# Shaping a nanobody against a bacterial globin

The target is a bacterial globin: MELSDEQKELFASYRVGDTQYQLAGGEEGCFKLANDFYDQMETLEETQHILSLHPNNLEESRDKLARFLCFYLNGPHLYQEKYGNIQLGAAHAHIPIGSAERDAWLFCMARALDAQPWDQNFKEFLFIRFQTPAHRIQNRP

The starting binder is a nanobody: QLQLVESGGGLVQAGGSMRLSCAASRNIRDYDVGWHRQAPGKQRELVAKIFYVLTDYADSVKGRFTISRDNTKNTVYLQMNSLKVEDTAVYYCAASHMVTKEEYWGQGTQVTVSS

Co-folded model of the target and the binder:
């Protein structure tokens, strides 16, 4: 799949400095996205399997995702400050994560992005960016 | 159940333009949506697809056809320019859910390109 020339220029502008972090509303916005993501996961029938791969208490999962988002959007390294180096593949190596789990995760993120008061082009840009970590965690077909 | 209804087909002269619409009965944000076509005696083929802002096209229509989406209207469009006689076919809208992979199809709209 490909982007238009106009979209390429716009998306390139999002990558300048901490623009993604600021457009997401900084720390508060990243944390809101992470919490909305897990709220969606708890309620959507399509995501119940990936929910079952989490501890019963999601507080740490929410905090880890929220802090990862701050880093991933070129904001403060809040994940590293609290949890150390980000090692997505190694951290998930003993959990079976195939394409079904990856696609359910991305579906959950799409629903969480839809809930944000952000420009549609920015939401679509972020969804594309989230393909990378989702595929990085996948360890089975 | 997701229902898809195509419209906008008809007769057009070669070199002309036509716009197809695919109206969905509910929100399509979670679906890969595409246009397929089937000419008489041929197998159905993918023409274009869209997921978010990402698009893909069959080589035979690149540069002539444009797929687009309006989520507020739950509608996907196919703008067809520089039409050729070989574009004559029944055009179908199809959607595939990104998680369950369940497919939904419209009933088709005829496009006839005359020389």
């Amino acid at each position: 799949m490909e982007l238009s020339d106009e979209q390429k220029e716009l998306f390139a502008s999002y990558r300048v400095g901490d623009t993604q972090y600021q457009l997401a509303g900084g720390e508060e916005g990243c944390f809101k996205l992470a919490n909305d993501f897990y709220d969606q996961m708890e309620t959507l029938e399509e995501t119940q399997h990936i929910l079952s791969l989490h501890p019963n208490n999601l507080e740490e999962s929410r905090d880890k995702l929220a802090r990862f988002l701050c880093f991933y959007l070129n904001g403060p390294h809040l994940y590293q400050e609290k949890y150390g180096n980000i090692q997505l593949g190694a951290a998930h190596a003993h959990i079976p994560i195939g394409s079904a789990e990856r696609d359910a995760w991305l579906f959950c993120m799409a629903r969480a992005l839809d809930a944000q008061p952000w420009d549609q082009n920015f939401k679509e840009f972020l969804f594309i960016r989230f393909q990378t970590p989702a595929h990085r965690i996948q360890n089975r077909p | 159940q997701l229902q898809l209804v195509e419209s906008g087909g008809g007769l057009v002269q070669a070199g002309g333009s036509m716009r197809l619409s695919c109206a969905a009965s509910r929100n399509i944000r979670d679906y890969d949506v595409g246009w397929h076509r089937q000419a008489p005696g041929k197998q159905r083929e993918l023409v274009a697809k869209i997921f978010y802002v990402l698009t893909d096209y069959a080589d035979s229509v690149k540069g002539r056809f444009t797929i687009s989406r309006d989520n507020t209207k739950n509608t996907v469009y196919l703008q067809m320019n520089s039409l050729k006689v070989e574009d004559t076919a029944v055009y179908y809208c199809a959607a595939s859910h990104m998680v369950t992979k369940e497919e939904y199809w419209g009933q088709g709209t005829q496009v006839t390109v005359s020389s």

The site is a largely helical face of the globin, with aromatic F107 and F127 among charged D103, R111, D114 and E124, and loop residues M1, E2 and E46 nearby. All three of the nanobody's binding loops, CDR1 to CDR3, reach it. Numbering runs sequentially along each chain, without an antibody scheme.

Every structure and binding effect here comes from computation rather than experiment. Each variant is built on, and compared with, the best design so far, called the reference. Mutations are always in the binder.

## V99N

V99 in CDR3 rests against target E46 and F107. What happens if it becomes a polar asparagine?

Prediction: Predicted binding is weaker. The variant cannot be placed reliably on the globin, so its contacts are unknown. Asparagine may be a poorer partner than valine for an aromatic ring.

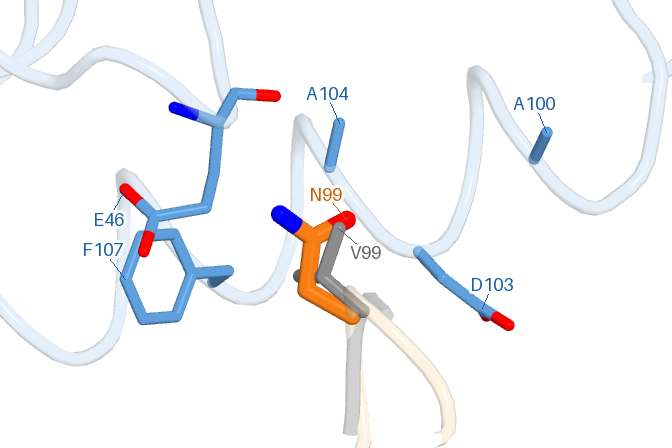
V99N laid onto the earlier pose, with the old side chain gray, the new one orange, and target E46, A100, D103, A104 and F107 blue. These views use one predicted model apiece and draw its polar contacts as dashes; the discussion ignores those that don't recur across predictions.

## K49Y

K49 in CDR2 touches target M1. How does a tyrosine fare in its place?

Prediction: Predicted binding is reduced, and no trustworthy pose emerges. A rigid ring may fit badly where a flexible lysine sits, but there are no contacts to confirm this.

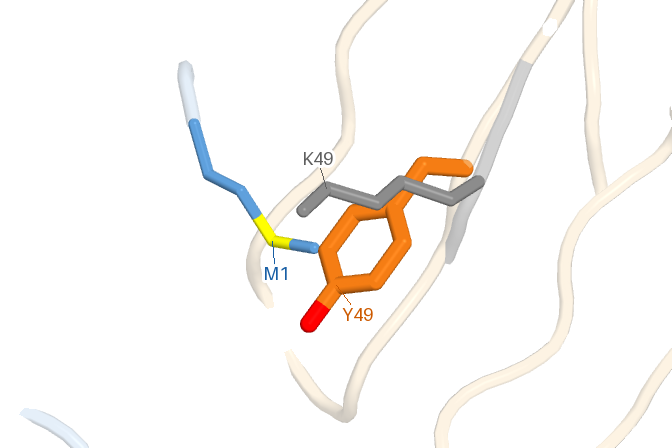
K49Y laid onto the earlier pose, beside target M1.

## V99H

Back at V99, against target E46 and F107, what does histidine's ring do?

Prediction: This variant has weaker predicted binding and an uncertain placement. Together with asparagine, it suggests that the position prefers a compact, nonpolar side chain.

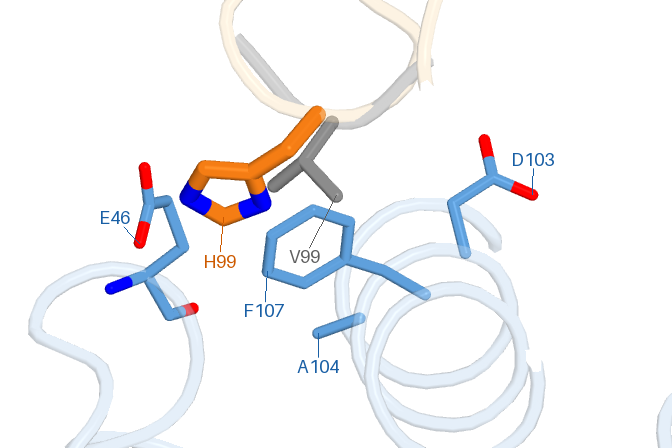
V99H laid onto the earlier pose, near target E46, D103, A104 and F107.

## V53L

V53 in CDR2 contacts target Q7, F11 and E124, with a backbone hydrogen bond to E124. Does a longer leucine make a difference?

Prediction: Predicted binding is essentially unchanged, and the starting design remains the reference. L53 touches only target E124, and binder T55 loses its backbone hydrogen bond to target E2. The thinner contacts do not explain the even result.

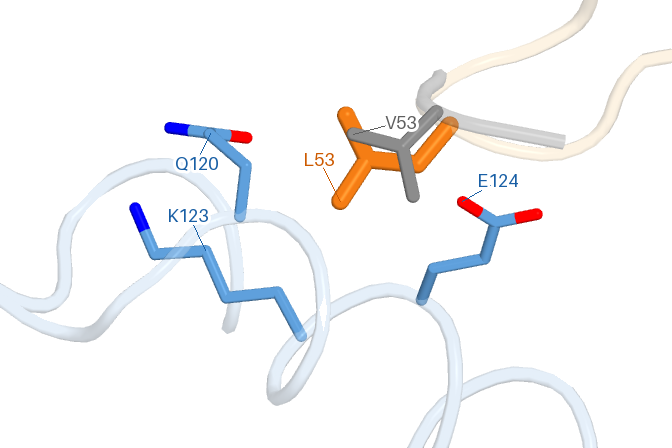
V53L with target Q120, K123 and E124, the old binder laid onto the new pose.

## R29I

R29 in CDR1 forms a salt bridge with target D114 but lies near the positive target R111. What follows from swapping it for uncharged isoleucine?

Prediction: There is little change in predicted binding, so the reference stays. The pose shifts, and I29 only grazes target A110. Losing an attraction and a repulsion together may roughly cancel out.

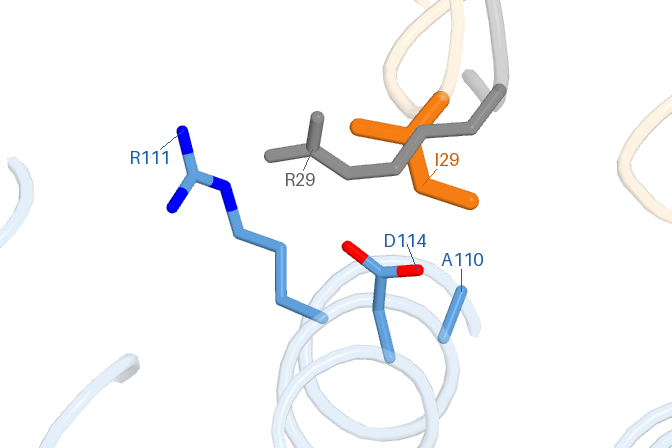
R29I with target A110, R111 and D114.

## M98P

M98 in CDR3 lies against target L106 and F107. How does the loop respond to proline?

Prediction: Predicted binding is stronger, and M98P joins the reference. P98 keeps the contact with target F107. As the pose shifts, binder H97 gains a hydrogen bond to target E46 and binder L54 reaches target F127, while some other CDR2 contacts lapse. Proline restricts the backbone and may hold CDR3 in a useful shape.

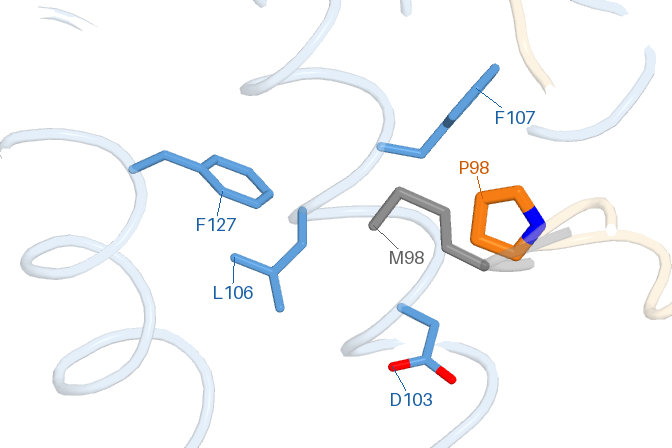
M98P with target D103, L106, F107 and F127.

## V53A

V53 now sits against target K123 and E124. What comes of shortening it to alanine?

Prediction: The mutation reduces predicted binding. A53 retains target E124 but loses K123, although binder L54 picks up target I128. Since leucine is tolerated in the earlier design, this position probably needs more bulk than a methyl group.

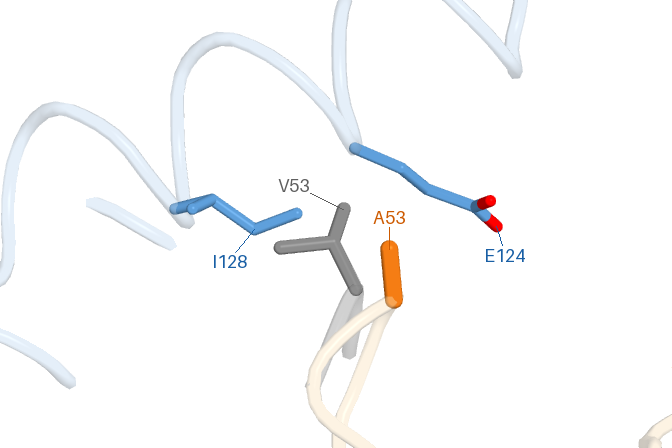
V53A with target E124 and I128, the old binder laid onto the new pose.

## R29K

R29 still pairs with target D114 and sits near target R111. Does it matter if lysine carries the positive charge instead?

Prediction: Predicted binding is improved, and R29K is carried forward. K29 keeps the salt bridge without the close approach to target R111. Isoleucine removes both attraction and repulsion, whereas lysine appears to shed only the repulsion.

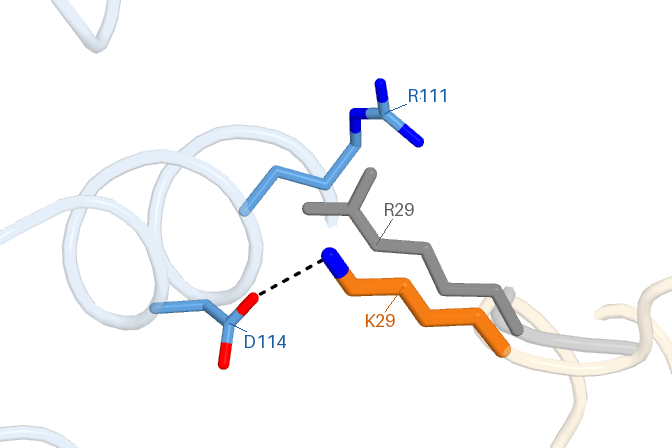
R29K with target R111 and D114.

## D30N

D30 in CDR1 touches target F107 and forms a salt bridge with target R111, though the negative target E46 is close. How does neutral asparagine compare?

Prediction: Predicted binding is weaker, so aspartate stays. N30 still touches target F107, but the salt bridge is gone and CDR2 contacts rearrange. The bridge seems to be worth more than relief from the nearby like charge.

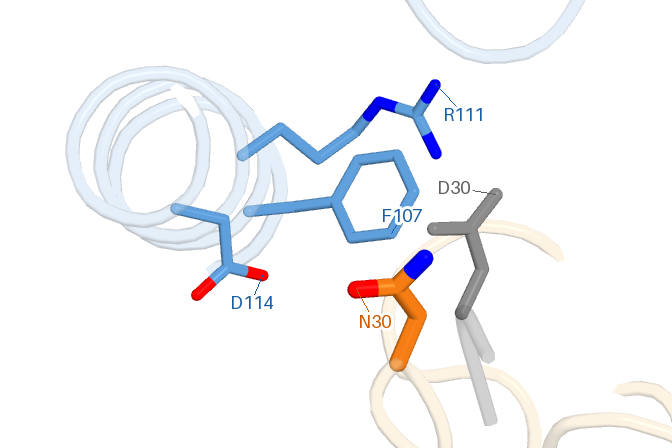
D30N with target F107, R111 and D114.

## F51Y

F51 in CDR2 nestles against target F107, A110 and F127. What does adding a hydroxyl, to make tyrosine, do?

Prediction: With stronger predicted binding, this variant becomes the reference. Y51 itself retains only target F127, but its neighbor Y52 gains a hydrogen bond to target D114 and contacts with target E124 and F127. The benefit may be indirect, arising from how the loop settles.

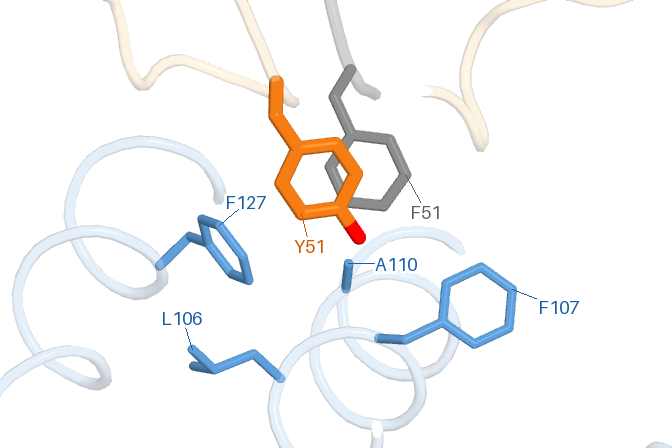
F51Y with target L106, F107, A110 and F127.

## Y52F

Y52 in CDR2 contacts target A110, D114, E124 and F127, hydrogen bonding to D114. What if it becomes phenylalanine?

Prediction: Predicted binding is reduced. F52 lies against target A110, L113, D114 and F127, but loses E124 and cannot make the hydrogen bond. A polar link to target D114 appears to matter here.

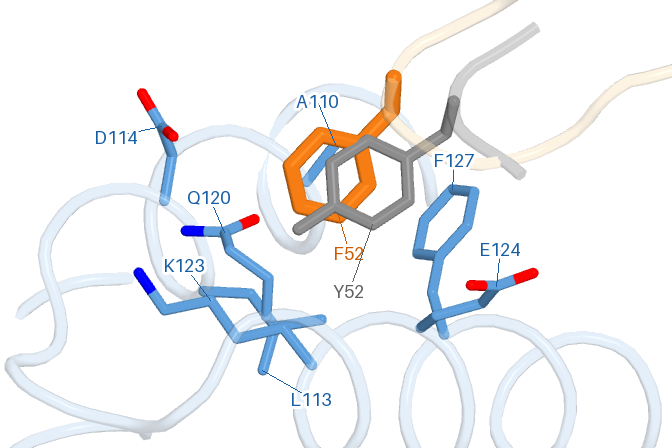
Y52F with target A110, L113, D114, Q120, K123, E124 and F127.

## V53P

In the current reference, V53 touches target E124 and I128. What does proline do at this point in CDR2?

Prediction: Predicted binding is much weaker. P53 contacts target E124 and F127, but binder Y51 and Y52 both lose target F127, and Y52 also loses target E124. Proline's backbone constraint probably pulls these neighbors out of place.

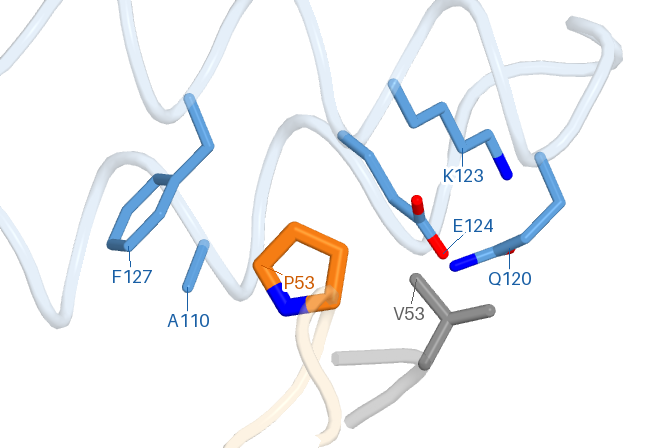
V53P with target A110, Q120, K123, E124 and F127, the old binder laid onto the new pose.

## Y52R

Y52 hydrogen bonds to target D114 and touches target A110, E124 and F127. How does arginine compare with the aromatic side chain?

Prediction: Arginine improves predicted binding and enters the reference. R52 keeps target A110 and F127 and forms a salt bridge with D114, although binder D30 now lies near that same acid. Arginine's long chain plausibly preserves packing while its tip supplies a complementary charge.

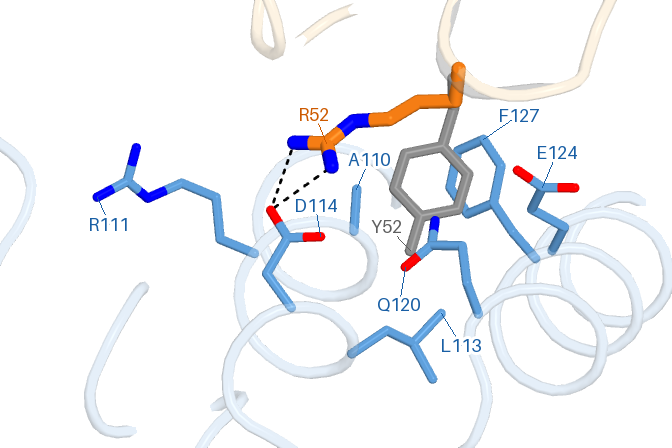
Y52R with target A110, R111, L113, D114, Q120, E124 and F127.

## Y57H

Y57 in CDR2 just brushes target E2. What is the effect of histidine here?

Prediction: Predicted binding is about the same, and tyrosine stays. H57 makes similarly faint contact with target E2, suggesting a peripheral position.

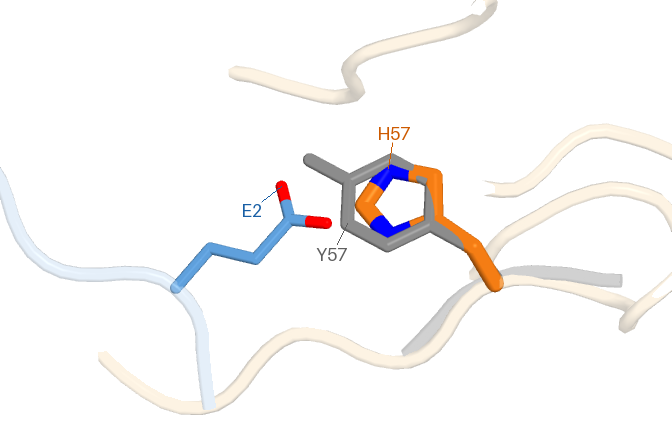
Y57H beside target E2.

## D30A

D30 touches target F107 and pairs with target R111, while sitting near the negative target D114. Which way does alanine tip the balance?

Prediction: Predicted binding is greatly reduced. A30 loses the salt bridge and scarcely reaches target F107, and a new bridge from binder R52 to target E124 does not compensate. Asparagine gives up the charge, but alanine also gives up packing, which may explain its larger cost.

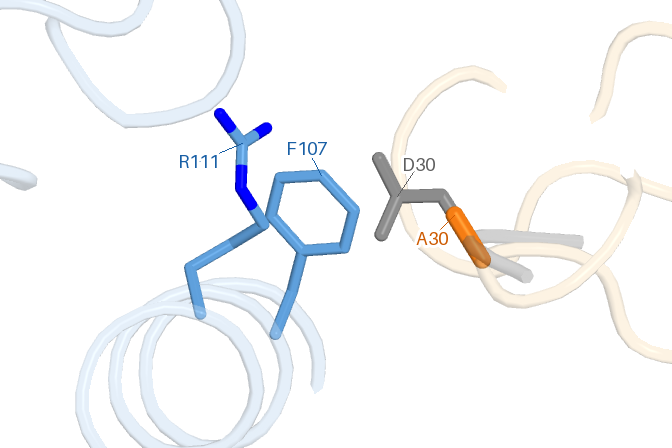
D30A with target F107 and R111.

## R52M

R52 rests on target A110 and F127 and pairs with target D114. What happens with methionine, also long but uncharged?

Prediction: The variant has far weaker predicted binding, so arginine stays. M52 touches only target A110, while binder V53 and L54 lose target I128 and Q131, respectively. As with phenylalanine, a nonpolar side chain here leaves target D114 without one of its polar partners, a likely part of the loss.

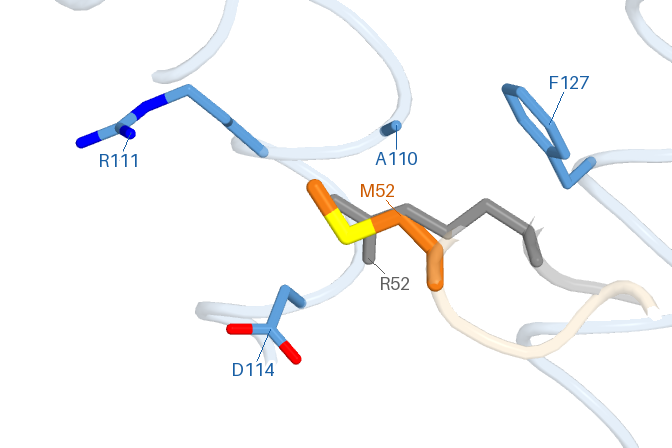
R52M with target A110, R111, D114 and F127.

## R29K+F51Y+Y52R+M98P

The best design carries these four mutations. Its predicted binding is far stronger than that of the starting nanobody, and its interface is modelled with confidence.

Its sequence is: QLQLVESGGGLVQAGGSMRLSCAASRNIKDYDVGWHRQAPGKQRELVAKIYRVLTDYADSVKGRFTISRDNTKNTVYLQMNSLKVEDTAVYYCAASHPVTKEEYWGQGTQVTVSS

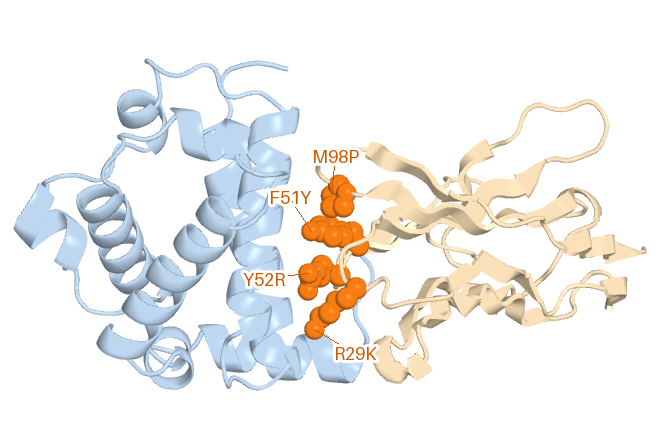
The final complex, with the target pale blue, the binder pale orange and the side chains of R29K+F51Y+Y52R+M98P as orange spheres.

## What this globin wants from a binder

The predictions favor matched charges around an aromatic patch. Binder K29 and R52 pair with target D114, binder D30 with target R111, and binder K101 with target D103. Lysine is preferred at 29, apparently because it avoids target R111.

Target F107 is covered by binder D30, H97, P98 and V99, with proline favored at 98 and compact, nonpolar valine at 99. Target F127 meets binder Y51, R52 and L54, with tyrosine favored over phenylalanine at 51. Nearby, position 53 suits a medium-sized aliphatic side chain. Binder L54, H97, T100 and K101 all make contacts, but their preferences are untested.

The predictions argue against removing the negative charge at 30, using a purely nonpolar side chain at 52, or placing tyrosine at 49, alanine or proline at 53, or asparagine or histidine at 99.